The starting design was an 85-residue minibinder modelled against its target, a DUF29 family protein from Microcystis. All structures and binding outcomes described here were computed, and none was measured in an assay.

Target sequence: MWNDRKFGQKSTHCLKLCYTDYVEDYRGWQETIRRSQRELEELLRDSPSLKPYWDQVFLDCYATALKSLRDNPDYQSFNLPDDCPFPQEISQILQKKVWRLNYL

Starting design: GLELAEISVEMFPNGAPNLLIPIDEEGNFLIIPRKDVESIEYEKGENSSTITIYFKDSDRYLVFTLELEKDGTLVLELTIYKKQN

Folding the sequences together gives this model.
């Protein structure tokens, strides 16, 4: 089965970055998200038969992350959304991308 | 698709204090506090979408462009400008 714990970490840390002001932790949270995203991309490229299950796994991971944060006193003051606000469509995850960053 | 502005709205839902703007293939992104944003402009072209973000009390603004090429490649371009005095 999917490694729900690792992808639950991605959802949890996205919520923390979007909805909290604990800025001293942002860098560590970004690193966790990056690693989790890379592992997801590798898994789906290596095991394409898993793609049809992604939508349900993603929703399950969000629900788990939401409950975990709402049960944690350190995060109870933040208004976390009931419905997942993050786009995680499988085609966008695997789409070939070219990035440009310009500093003018 | 060409829904980057819609993606940014989804990443910046009602009540969310921060917007996450991806900046490179290494998985880095900018964290933009909503309280620092003066305005956001959206422009959608035939095969592109552009978001412009202006900041309160800053001479900087961002232009983020999502462009879909013919072969299906998504080109994401973030340009950080300094306002002219």
């Amino acid at each position: 089965m999917w490694n729900d714990r690792k992808f639950g970490q991605k959802s949890t840390h996205c919520l923390k970055l979007c909805y909290t002001d604990y800025v001293e932790d942002y860098r560590g949270w970004q690193e966790t998200i990056r690693r989790s995203q890379r592992e997801l991309e590798e898994l789906l490229r290596d095991s394409p038969s898993l793609k049809p299950y992604w939508d349900q796994v993603f929703l399950d991971c969000y629900a788990t992350a939401l409950k975990s944060l709402r049960d944690n006193p350190d995060y109870q003051s933040f208004n976390l959304p009931d419905d997942c606000p993050f786009p995680q469509e499988i085609s966008q995850i695997l789409q070939k991308k070219v990035w440009r960053l310009n500093y003018l | 698709g060409l829904e980057l502005a819609e993606i940014s709205v989804e990443m910046f839902p009602n009540g969310a204090p921060n917007l996450l703007i991806p900046i490179d293939e290494e998985g880095n992104f900018l964290i933009i506090p909503r309280k620092d944003v003066e305005s956001i402009e959206y422009e959608k072209g035939e095969n592109s979408s552009t978001i412009t973000i202006y900041f309160k009390d800053s001479d900087r603004y961002l232009v983020f462009t999502l462009e879909l090429e013919k072969d299906g490649t998504l080109v994401l371009e973030l340009t950080i400008y300094k306002k002219q005095n």

The binder's last strand, G72 to Y81, paired with the target's C-terminal segment, Q95 to L104, through backbone hydrogen bonds. Binder residues N18, L20, F29 and I31 met a mostly helical patch around target L17, C18, Y26 and Q30, while binder P22 and E25 rested on target W99. Each new design was made from the best one so far, called the template.

The first design, F29→L + L78→Q, was predicted to bind better and became the template. Binder L29 kept the backbone hydrogen bond to target Q30 but gave up the ring's packing against target L17, Q30 and I33. Binder Q78 lost the strand pairing with target R100 and N102. The binder also shifted, bringing its E10 onto target P87 and its P13 onto target C18 and F86. That new fit may have outweighed the losses, though neither mutation could be credited alone.

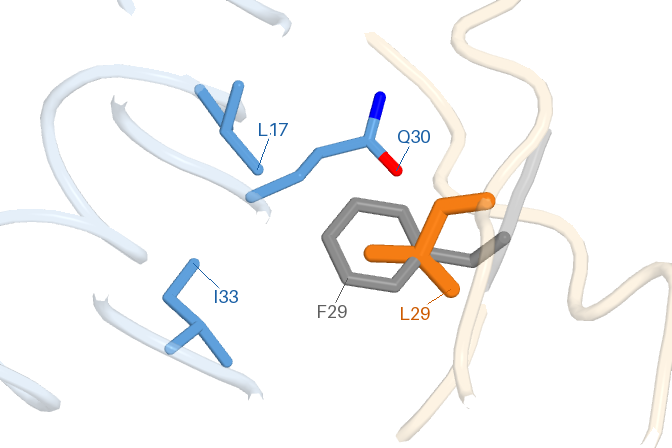
Binder F29→L beside target L17, Q30 and I33, with the old side chain in gray, the new one in orange and target residues in blue. These views use one predicted model apiece and draw its polar contacts as dashes; the text follows the consensus of the predictions, so the two can differ.

With E3→D alone, predicted binding was worse. This binder loop position had made no lasting contact, and the shorter aspartate only grazed target Q92. Although binder Q78 regained its strand pairing, the hydrogen bond from binder N28 to target R34 and the salt bridge from binder E67 to target R100 disappeared, which may explain the decline.

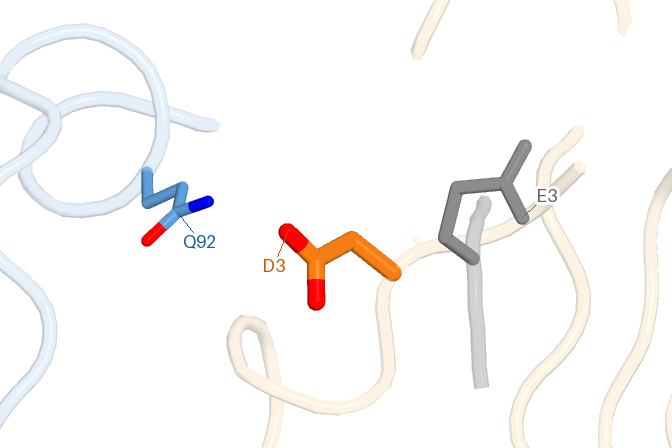
Binder E3→D near target Q92.

E25→D + N28→D + F64→R was expected to be a stronger binder, and all three mutations were carried forward. In the binder's loop, D25 added a salt bridge to target K97 and a hydrogen bond to target W99, while D28 turned a hydrogen bond with target R34 into a salt bridge. Binder R64, on a strand, only brushed the W99 ring that phenylalanine had leaned on. Matching acidic side chains to basic ones plausibly helped, but the mutations were not tested separately.

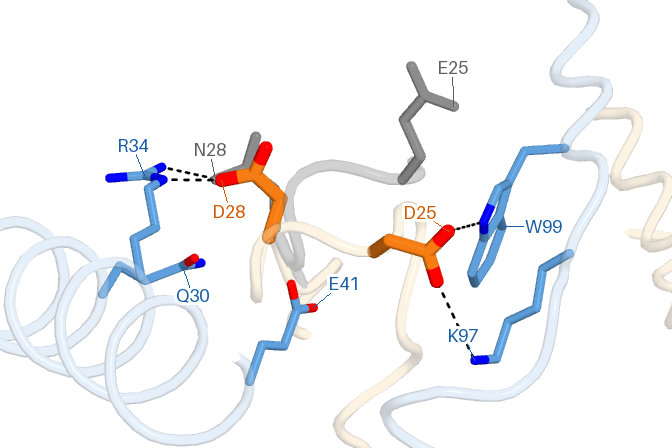
Binder E25→D and N28→D with target Q30, R34, E41, K97 and W99, the old binder overlaid on the new pose.

A16→L + D24→N + L76→N + K82→I was predicted to bind far worse, and no reliable complex emerged. Binder A16 had touched target Y19, whereas binder D24 and K82 had been marginal. Binder L76 had sat within the paired strand against target W99, so placing a polar asparagine there was one likely cause.

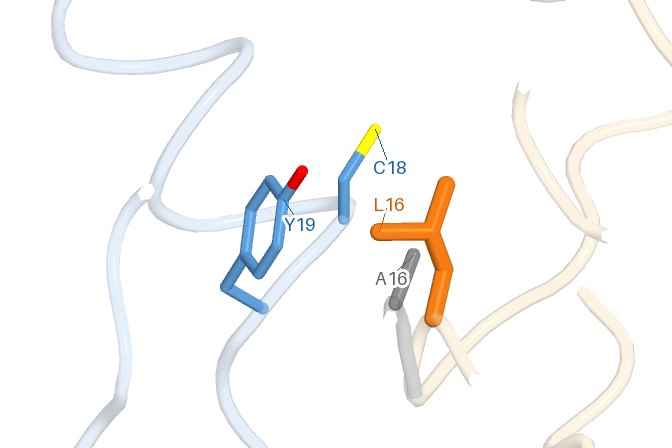
Binder A16→L next to target C18 and Y19.

A far weaker binder was also expected from N18→V + L20→A, which could not be placed on the target with confidence. Binder N18 had hydrogen-bonded to target Y26 and to the backbone of target L17 and T20, and binder L20 had covered target C14, L17 and C18. Valine has no amide to make those bonds and alanine has little reach, so either loss could have loosened this patch.

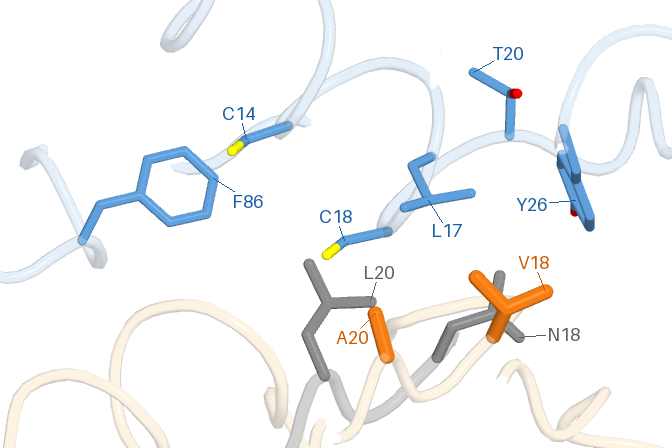
Binder N18→V and L20→A among target C14, L17, C18, T20, Y26 and F86.

The design A5→P + M11→I + L66→E was predicted to bind worse and was set aside. None of these binder positions, the first two helical and the third on a strand, held a steady target contact before or after. Binder D28 lost its packing against target R34, but the contacts otherwise explained little.

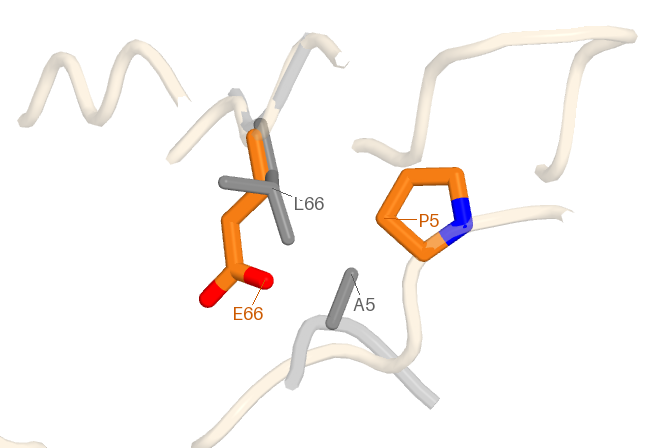
Binder A5→P and L66→E, the old binder overlaid on the new pose, with no target residue near enough to draw.

For E3→D + A5→P + P13→L + L66→E, the prediction was better binding, and this design became the template. The pose shifted, with binder D3 forming a salt bridge to target K10 and lying against target P87. The binder's helix set L4 on target C14 and I7 on target P85 and F86. Binder L13 lost the contact proline had made with target P85, and binder P5 and E66 made no steady contact. Three of these mutations had appeared in designs predicted to be weaker, which suggests that their effect depended on the surrounding sequence, or that P13→L made the difference.

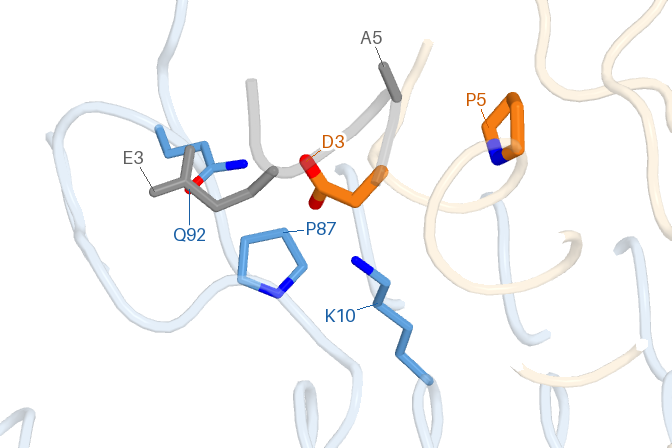
Binder E3→D and A5→P with target K10, P87 and Q92, the old binder overlaid on the new pose.

I7→T + N18→I + T73→S + Q78→V was expected to be a much weaker binder and yielded no trustworthy pose. Isoleucine removed the amide of binder N18, and threonine offered less hydrophobic surface where binder I7 had met target P85, F86 and P87. On the paired strand, binder T73 had touched target K96, and binder Q78 had hydrogen-bonded to target Y103. Losing N18 was again a suspect, though not the only one.

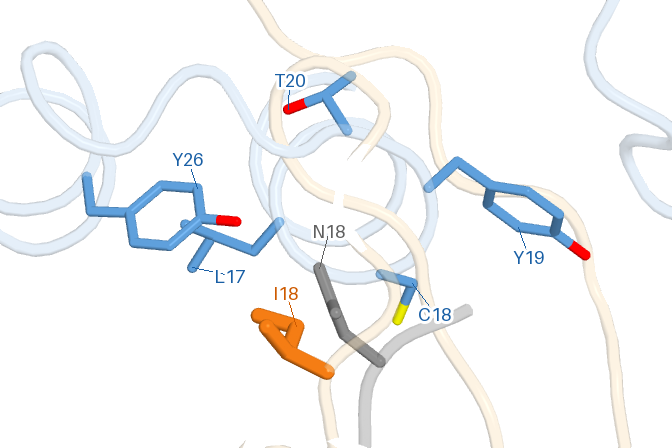
Binder N18→I with target L17, C18, Y19, T20 and Y26, the variant overlaid on the template's pose.

Predicted binding was far worse for D25→S + I31→A + E77→K + T79→V, again without a dependable complex. Binder D25 had rested on target W99, and binder I31 on target L17 and Y26, so smaller residues probably left gaps. Binder E77 and T79 had both hydrogen-bonded to target N102. Valine's side chain cannot do so, and lysine would put a positive charge beside target R100.

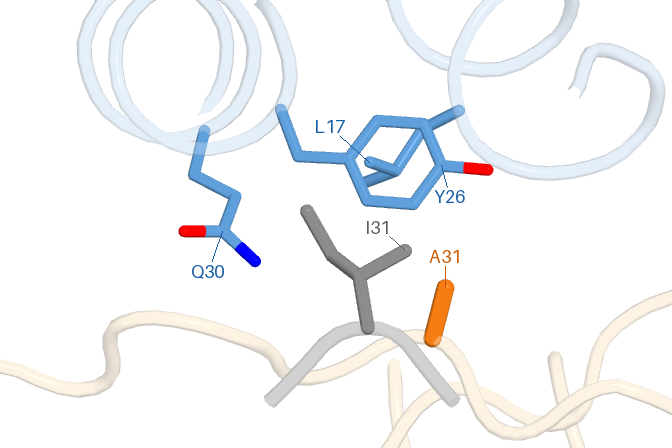
Binder I31→A facing target L17, Y26 and Q30.

S8→V was predicted to bind about as well as the template, which stayed in place. Neither side chain at this binder helix position engaged the target steadily. Elsewhere, the salt bridge from binder D3 to target K10 gave way while one from binder D25 to target K97 returned, perhaps part of an even trade.

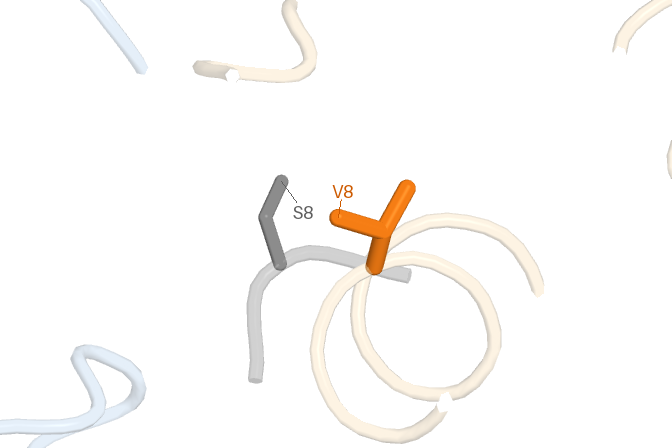
Binder S8→V, the old binder overlaid on the new pose, with no target residue within drawing range.

P17→E + T79→N + I80→V gave a design expected to be a weaker binder. In the binder's loop, E17 added a backbone hydrogen bond to target C18 and extended its packing from target Y19 to T20 and D21. Binder N79 kept a hydrogen bond to target N102 but no longer packed against it. Binder V80 lost both the backbone pairing with target N102 and the contact with target Y103. Fraying at the strand's end may have contributed, as may the loss of proline.

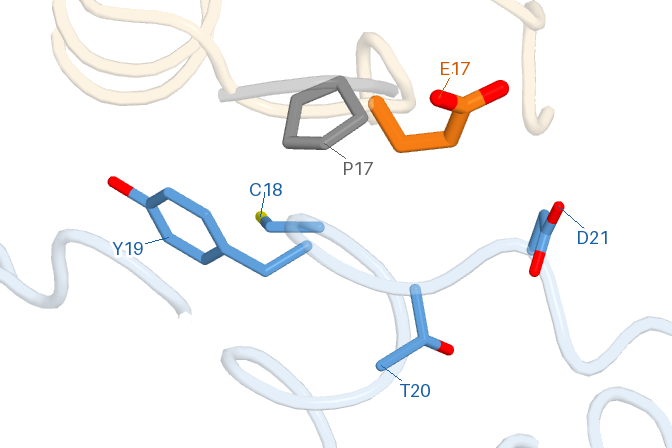
Binder P17→E alongside target C18, Y19, T20 and D21.

The pair V9→L + M11→I left predicted binding essentially unchanged and was not kept. In the binder's helix, position 9 still made no steady contact, while I11 retained methionine's contacts with target Y19 and P85 but not C18. Exchanging one hydrophobic residue for another seemed tolerable here.

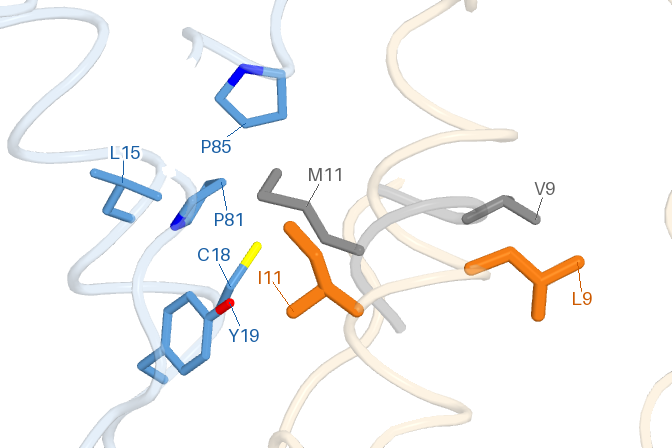
Binder M11→I and V9→L with target L15, C18, Y19, P81 and P85.

G1→Y + N18→F + L74→A was predicted to bind much worse. Binder F18 lay against target V23 and Y26 but made none of asparagine's hydrogen bonds. Binder A74 kept its strand pairing while losing contact with target K97, and binder Y1 only skimmed the surface. Every design that replaced N18 fared very badly, which points to a need for its amide, although other mutations always accompanied the change.

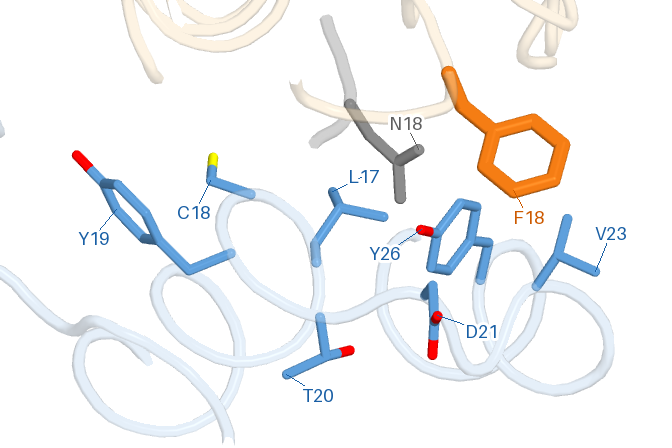
Binder N18→F amid target L17, C18, Y19, T20, D21, V23 and Y26.

On its own, P17→I was expected to make a weaker binder. Binder I17 kept the contact with target Y19, added target T20 and F78, and formed a backbone hydrogen bond to target C18. However, binder D3, L4 and I7 lost their respective contacts with target K10, C14 and F86. Proline's ring restricts the backbone, and it may have held the loop in a shape that suited the wider interface.

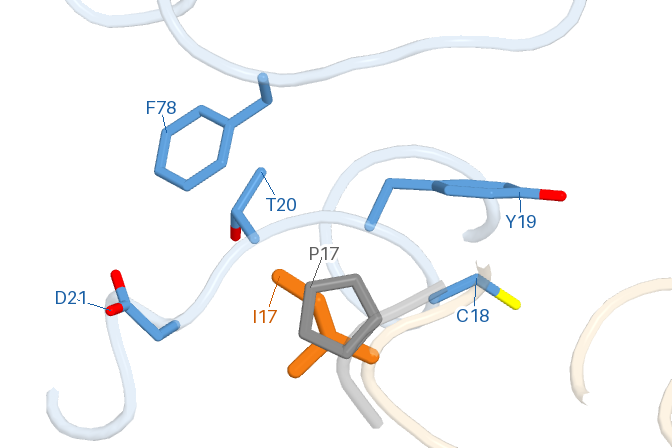
Binder P17→I near target C18, Y19, T20, D21 and F78.

The single mutation L62→I was predicted to bind better and was adopted into the template. This binder strand position had no steady target contact with either side chain. Elsewhere, binder D3 gained packing against target K97 and binder M11 against target F86, while some contacts lapsed, including that of binder I7 with target P85. The β-branched isoleucine suits strands and may have steadied the fold, but the contacts gave no direct explanation.

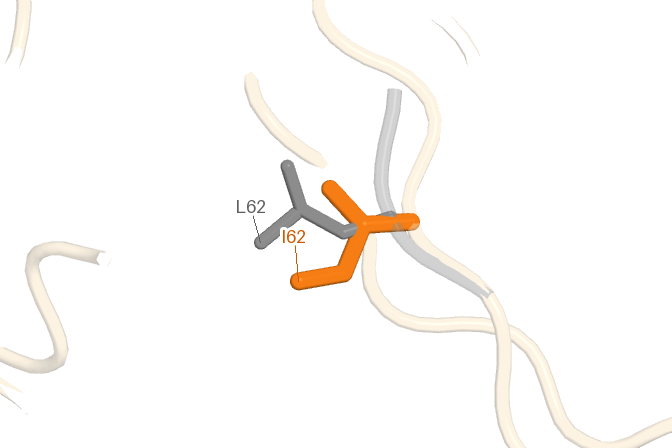
Binder L62→I, with no target residue close enough to show.

With P17→V + I31→H, a far weaker binder was expected. Binder V17 gained a backbone hydrogen bond to target C18, just as glutamate and isoleucine had in their weaker-predicted designs. Binder H31 stayed against target Y26 but lost target L17, and the salt bridge from binder D3 to target K10 vanished. A more polar residue on this hydrophobic patch may have compounded the loss of proline.

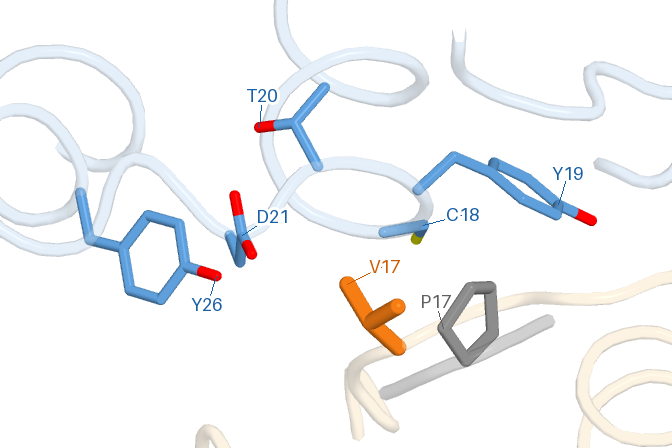
Binder P17→V beside target C18, Y19, T20, D21 and Y26.

The best design overall was the template that arose from L62→I. It carried E3→D + A5→P + P13→L + E25→D + N28→D + F29→L + L62→I + F64→R + L66→E + L78→Q, had a confidently modelled interface, and was predicted to bind far better than the starting design.

Final design: GLDLPEISVEMFLNGAPNLLIPIDDEGDLLIIPRKDVESIEYEKGENSSTITIYFKDSDRYIVRTEELEKDGTLVLEQTIYKKQN

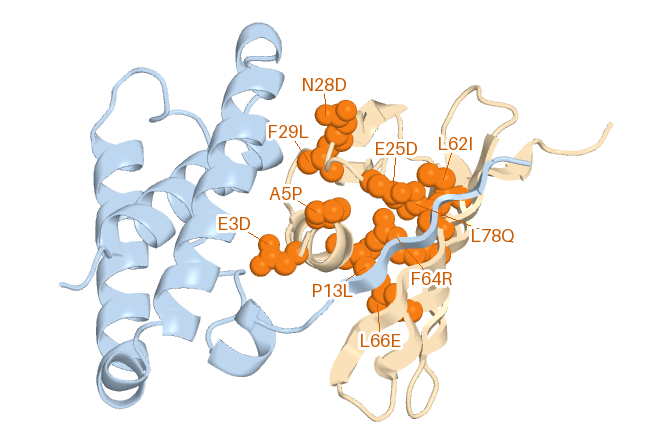
The whole final complex, with the target in pale blue, the binder in pale orange and side chains that differ from the start as orange spheres.

Taken together, the predictions favored a binder that held two regions of this target. At the helical patch around target L17, C18 and Y26, they favored the hydrogen-bonding amide of binder N18, with a rigid P17 beside it and hydrophobic L20 and I31 nearby. Along the target's C-terminal segment, they favored a paired binder strand, with hydrophobic L76 against target W99, polar E77 and T79 bonding to target N102, and I80 against target Y103. Around these regions, acidic binder D3 and D28 met target K10 and R34, and hydrophobic binder I7 and M11 covered target P85 to P87. Much of this was inferred from mutations made in groups, so individual contributions remained uncertain.

The predictions disfavored designs that replaced binder P17 or N18, shrank or made polar the hydrophobic residues at binder positions 20, 31, 76 and 80, or set a lysine beside target R100. They also argued against choosing a mutation for its local contacts alone, since every replacement of binder P17 touched more of the target and yet belonged to a design expected to bind more weakly.